Q: The target is ApaG, a bacterial protein associated with cobalt and magnesium efflux. Its sequence is: MQAQIKVTALPKYEPLHEVQGAQHVFSYTIIIENLSKETVQLRRRHWFIADGDIDDREVEGEGVIGEQPILEPGESFEYQSWSPMISEYGSMKGYYTFTTMNNETFKVEIPQFLLMPDYLLN

The starting design is a 68-residue minibinder: SLTKRFTLDELEDAAKEIADKIGNSYIVPKGQNIFIYAYDEPLPEVIIRHERAKDNPDIYLVRIFHPY

Predicted complex (target, then binder):
Amino acid sequence: MQAQIKVTALPKYEPLHEVQGAQHVFSYTIIIENLSKETVQLRRRHWFIADGDIDDREVEGEGVIGEQPILEPGESFEYQSWSPMISEYGSMKGYYTFTTMNNETFKVEIPQFLLMPDYLLN
Amino acid sequence: SLTKRFTLDELEDAAKEIADKIGNSYIVPKGQNIFIYAYDEPLPEVIIRHERAKDNPDIYLVRIFHPY
């Protein structure tokens, strides 16, 4: 079953000079909207992260921010996370794994978004 | 809204609750940030950013960032 789940990502450069081991930090707000007629539950996330030209990483695990939200039809879930970067630019993409109430499993793409400070976008 | 309005006590309680949920963690307040580290990890598990509200000096505007 392919549910209509819309994922929006809104990245922001965070000048957090106090974070040891990271030279650049980006936050991002994720908005997940259940536009389907089914109740679904977010189970896992999987990220593919490009850190400039020097590193590619994968991060995967259960839930987001320690939660596995259940979304009824028309419901939305919003959360903030962060990504430390060595480079001042990069990108993220990936997918969420959801289940229906009938235990059917499906993946929802997170379209690629850039991690880039405003001064590099102009 | 993802920005929360906390008193100082509520901010401190939120940091403690997060650290307790992580287990084997420690809290490092630094400037406008509270970093919460799991032991032996080079990067914080959670960053709490805070600033004083303009309309009430007893209130902090708080954002909580989890990694990935």

Where does it sit?

A: Every structure and outcome here is a computed prediction, with no laboratory measurement behind it. The binder's last strand pairs with the target strand around W82, and its terminal Y68 rests against target I49, V59, S83 and P84. Other binder residues cover the target loop from E18 to A22.

Q: Taking that as the template, evaluate the effect of L43F/Y68Q on affinity.

A: Predicted affinity decreases. In the template, L43 touches target G21, A22 and P84, while Y68 fills a largely nonpolar site. The variant cannot be placed reliably, so its contacts are unknown.

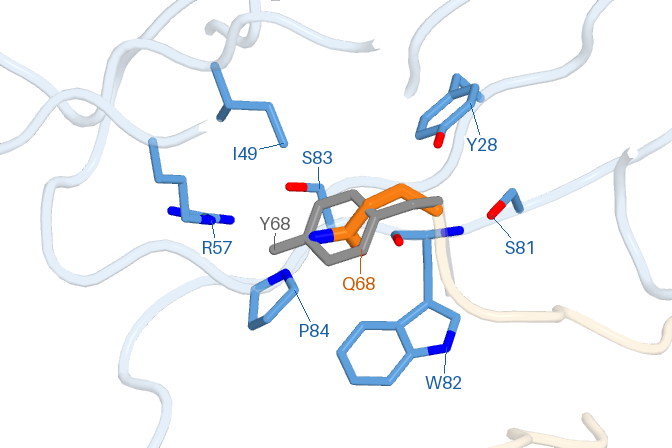
Y68Q near target I49, W82 and P84, with the old side chain gray, the new one orange and target residues blue. Throughout, dashed lines are the polar contacts of just the one model drawn; the text counts only contacts that most of the models share.

Q: Is F65H/P67R likely to hurt the interaction?

A: No, it should help greatly, and this variant becomes the template. H65 keeps packing against target Q80 and W82 and adds a hydrogen bond to Q80. R67 reaches target P84 as well as W82. Removing proline may also favor strand pairing, though neither substitution is tested alone.

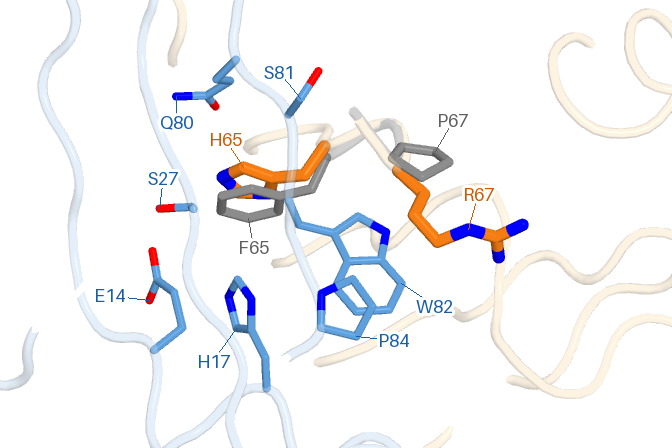
F65H/P67R beside target Q80, W82 and P84.

Q: Is the L43M/R67E variant a stronger binder?

A: No, it is predicted to be much weaker. M43 trades target G21 for A22 and W82, while E67 loses target P84. Glutamate may cover this surface less well than the longer arginine.

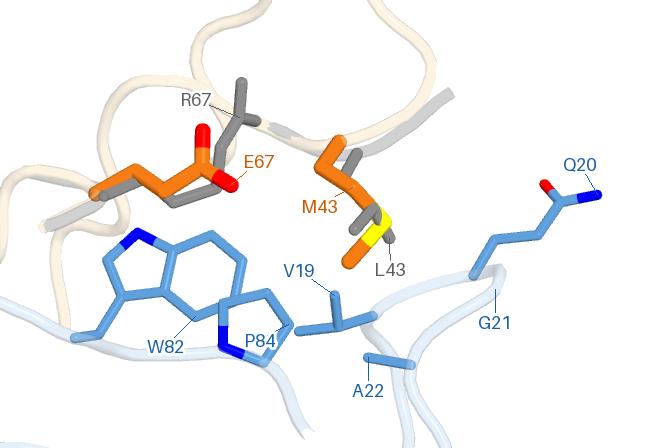
L43M/R67E near target G21, A22, W82 and P84.

Q: Is N33W/R49Q likely to strengthen binding?

A: No, it probably weakens it. Binder N33 and R49 both hydrogen-bond to the backbone of target L16. W33 instead lies against target E14 and L16, and Q49 only grazes E14. The new packing apparently fails to repay the lost bonds.

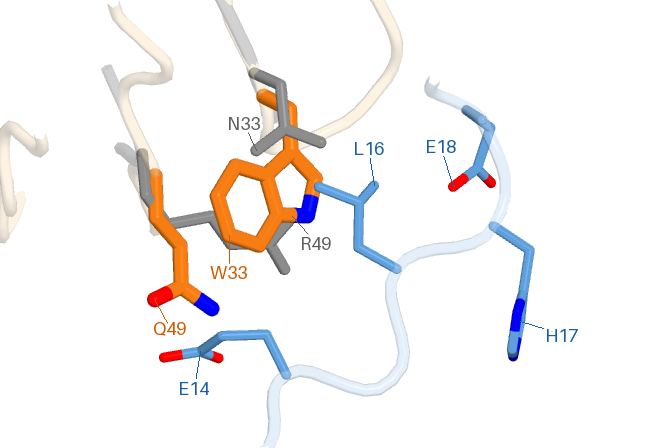
N33W/R49Q beside target E14, L16 and H17.

Q: Evaluate the effect of H65F/Y68H.

A: Modelled affinity decreases. Restoring F65 removes the hydrogen bond to target Q80. The smaller H68 loses packing with target P84, along with its backbone's bonds to target Y28 and W47.

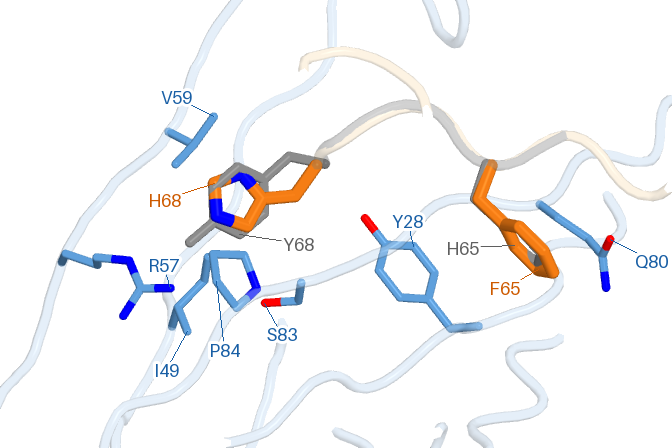
H65F/Y68H near target Y28, Q80 and P84.

Q: Would P44L/Y68Q hurt the interaction?

A: Yes, it likely hurts badly. Binder P44 normally nestles against target V19 and W82, and Y68 supplies both packing and backbone hydrogen bonds. No dependable arrangement emerges for the variant, leaving the cause uncertain.

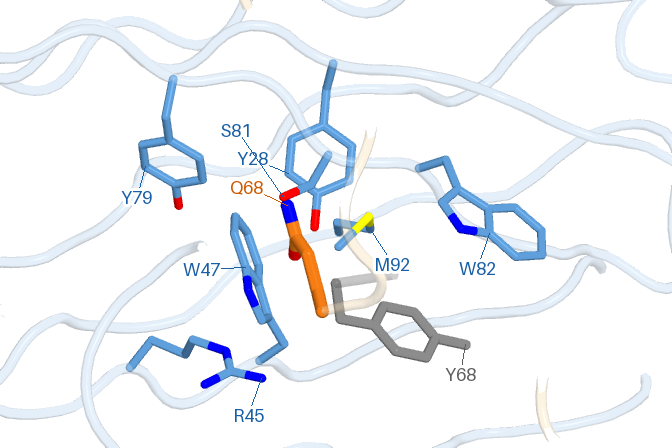
Y68Q overlaid on the earlier design's pose, near target Y28, W47 and W82.

Q: Is R49F/N56D a stronger binder?

A: Yes, it is predicted to be stronger, and it becomes the template. F49 gives up arginine's bond to the target L16 backbone and packs against E14 and L16. Binder F35 also gains contact with that leucine, suggesting a shared hydrophobic patch, although H65 loses its bond to target Q80. Position 56 makes no lasting contact either way, but a contribution cannot be excluded.

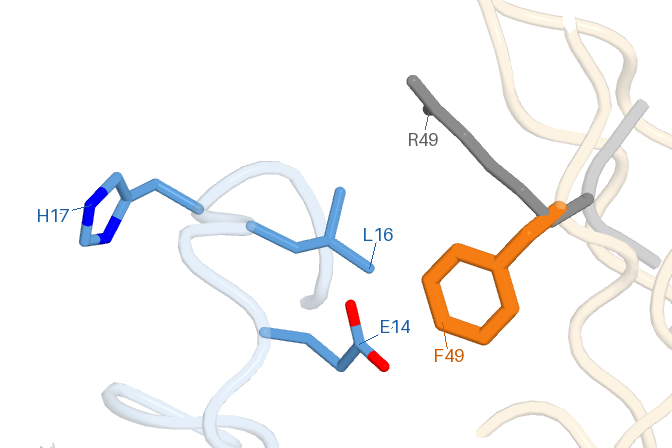
R49F beside target E14, L16 and H17.

Q: Is L43G/Y68K likely to strengthen binding?

A: No, it probably weakens it severely, and the variant has no trustworthy placement. Glycine removes the side chain that meets target G21 and P84, while lysine would bring a charge toward nonpolar target I49 and V59. Either could be costly.

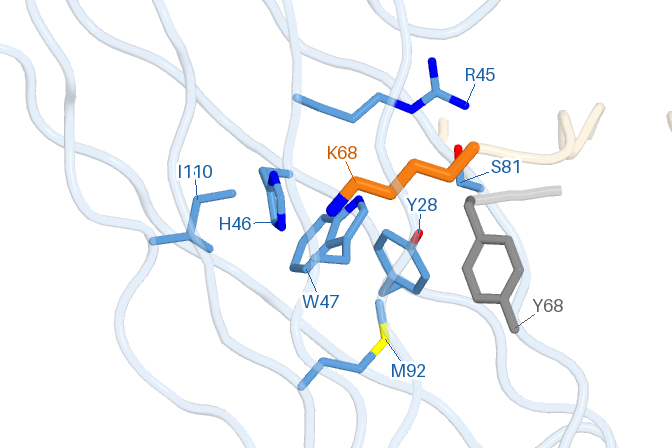
Y68K overlaid on the earlier design's pose, near target Y28, W47 and M92.

Q: Evaluate the effect of H65N/Y68I.

A: No discernible effect on affinity is predicted, so the template stays. N65 hydrogen-bonds to target Q80. I68 keeps the backbone pairing with target W82 and packs against target Y28, W47 and M92, but loses P84 and the other backbone bonds. The gains and losses may cancel.

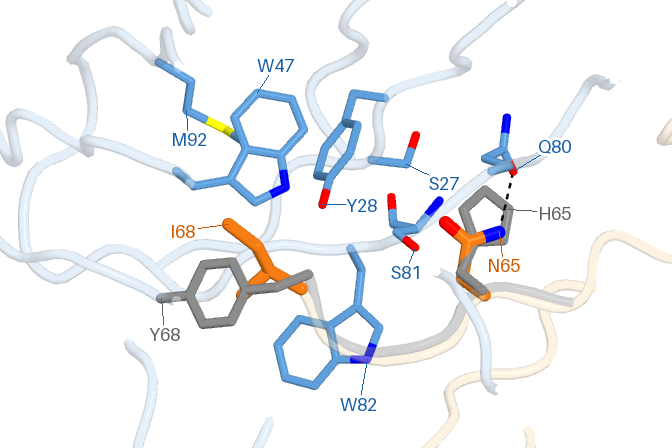
H65N/Y68I near target Y28, W47, Q80 and M92.

Q: Is N33L/I64L likely to hurt the interaction?

A: Yes, it likely does. L33 adds target E18 to its contact with L16, and position 64 only brushes target Q80 either way. Binder F35 and I47 both lose target L16, so the cost may be indirect.

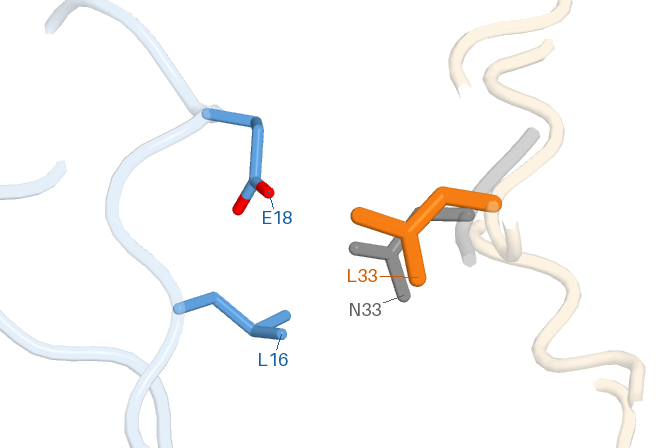
N33L beside target L16 and E18.

Q: Does the L2A/R63T variant bind more strongly?

A: No, it is expected to bind far more weakly. T63 removes a positive charge near target K12 and touches Q80, but A2 cannot reach target Y79 as leucine does. Binder F35 and I47 again lose target L16. Lost packing may outweigh the relief from repulsion.

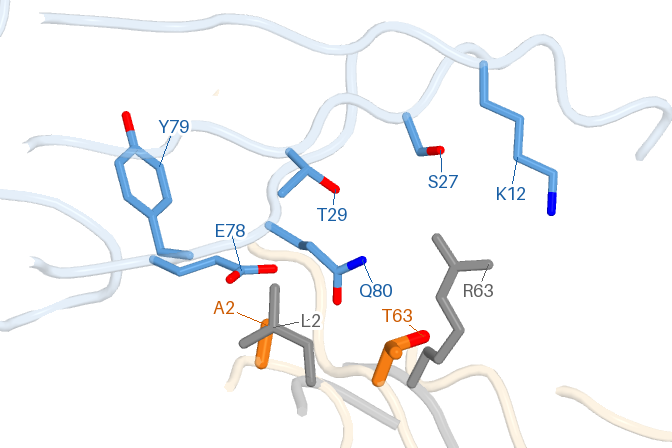
L2A/R63T near target K12, Y79 and Q80.

Q: Is I47V/F49H likely to strengthen binding?

A: No, it probably weakens it sharply. The shorter V47 keeps target W82 but loses L16, and H49 holds neither of phenylalanine's contacts with target E14 and L16. Binder F35 leaves that leucine too, suggesting that the hydrophobic patch comes apart.

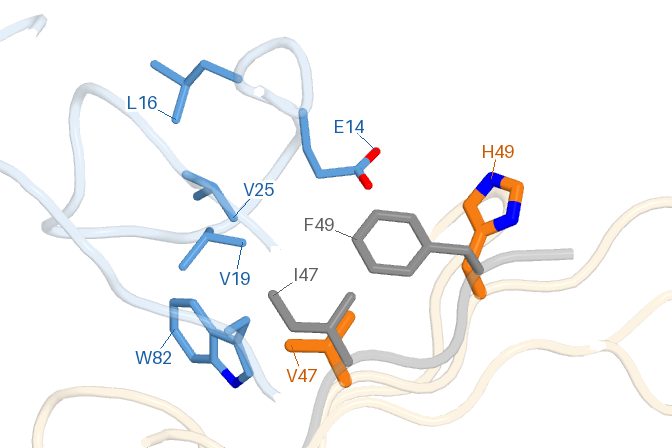
I47V/F49H near target E14, L16 and W82.

Q: Evaluate the effect of F35R/E45Y.

A: Computed affinity decreases. F35 spans target L16, E18 and V19, whereas R35 packs only against V19 and bonds to the E18 backbone. That bond seems a poor exchange for the ring. Binder position 45 merely skims target W82 in both designs.

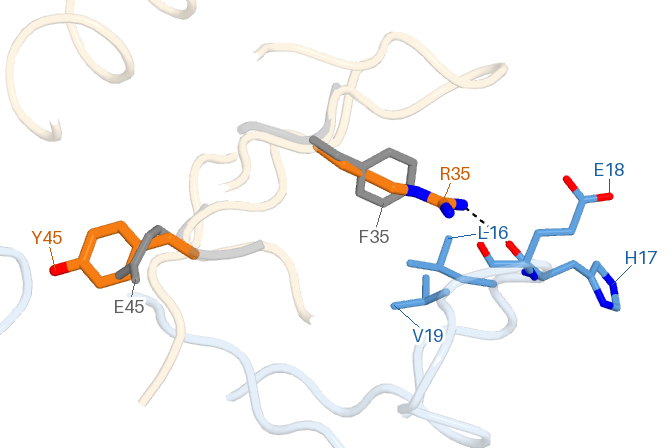
F35R/E45Y with target L16, E18 and V19.

Q: Would E45Q/F49V hurt the interaction?

A: Yes, it likely hurts a great deal. Q45 stays marginal, while V49 touches target H17 instead of E14 and L16. Binder F35 also loses target L16. Valine is nonpolar, but may lack the reach needed here.

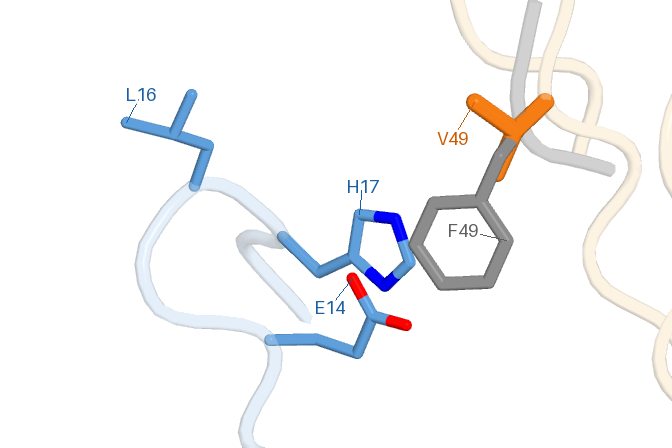
F49V beside target E14, L16 and H17.

Q: Is E45M/R63K a stronger binder?

A: No, it is modelled as much weaker. M45 gains a backbone hydrogen bond to target W82, and K63 keeps a positive charge near target K12, so local contacts do not explain the drop. Elsewhere, contacts shift: binder F35 loses target L16 and E18, while binder I47 gains target H17 and V19.

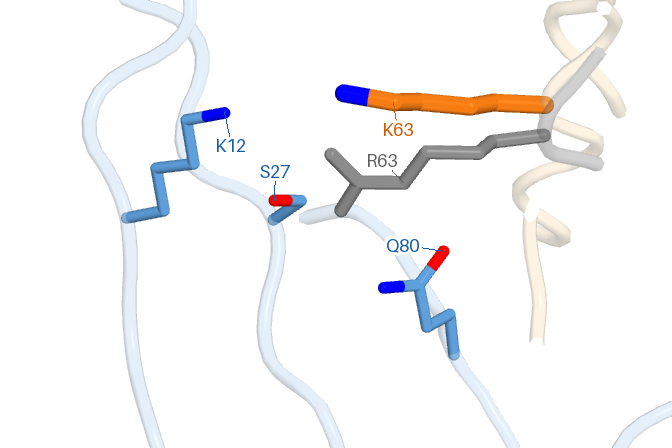
R63K near target K12, S27 and Q80.

Q: Is N33Y/Y68S likely to strengthen binding?

A: No, it probably weakens it. Y33 adds contact with target E18. S68 keeps the pairing with target W82 and bonds to S83, but loses target I49, V59 and P84, perhaps leaving that site underfilled.

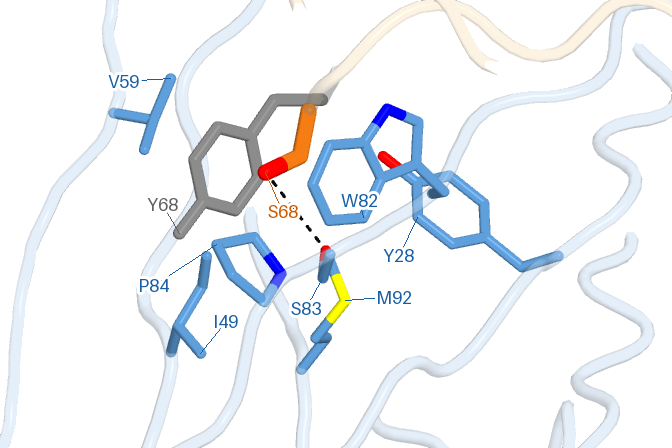
Y68S near target I49, V59, S83 and P84.

Q: Which design comes out best?

A: The template carrying R49F/N56D/F65H/P67R, which has a confidently modelled interface and is predicted to bind far better than the start. Its sequence is: SLTKRFTLDELEDAAKEIADKIGNSYIVPKGQNIFIYAYDEPLPEVIIFHERAKDDPDIYLVRIHHRY

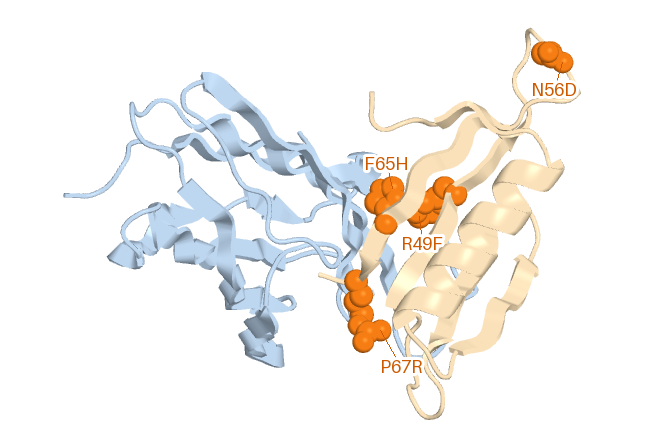
The final complex, with the target pale blue, the binder pale orange and side chains that differ from the start as orange spheres.

Q: What does this target want from a binder?

A: The substitutions come in pairs, so individual preferences are inferred. The predictions favor a strand that pairs with target W82 through binder H66 and Y68, with a polar residue such as histidine at 65 and arginine rather than proline or glutamate at 67. Position 68 suits a bulky, largely hydrophobic side chain: tyrosine, or isoleucine alongside N65.

They also favor binder F35, I47 and F49 clustered on target L16, with the binder's L2, L43 and P44 retained for packing. Variants with small, charged or more polar residues at 68, smaller ones at 47 and 49, or bulkier ones at 33 all fare worse, so the predictions argue against trading away this packing for extra contacts elsewhere.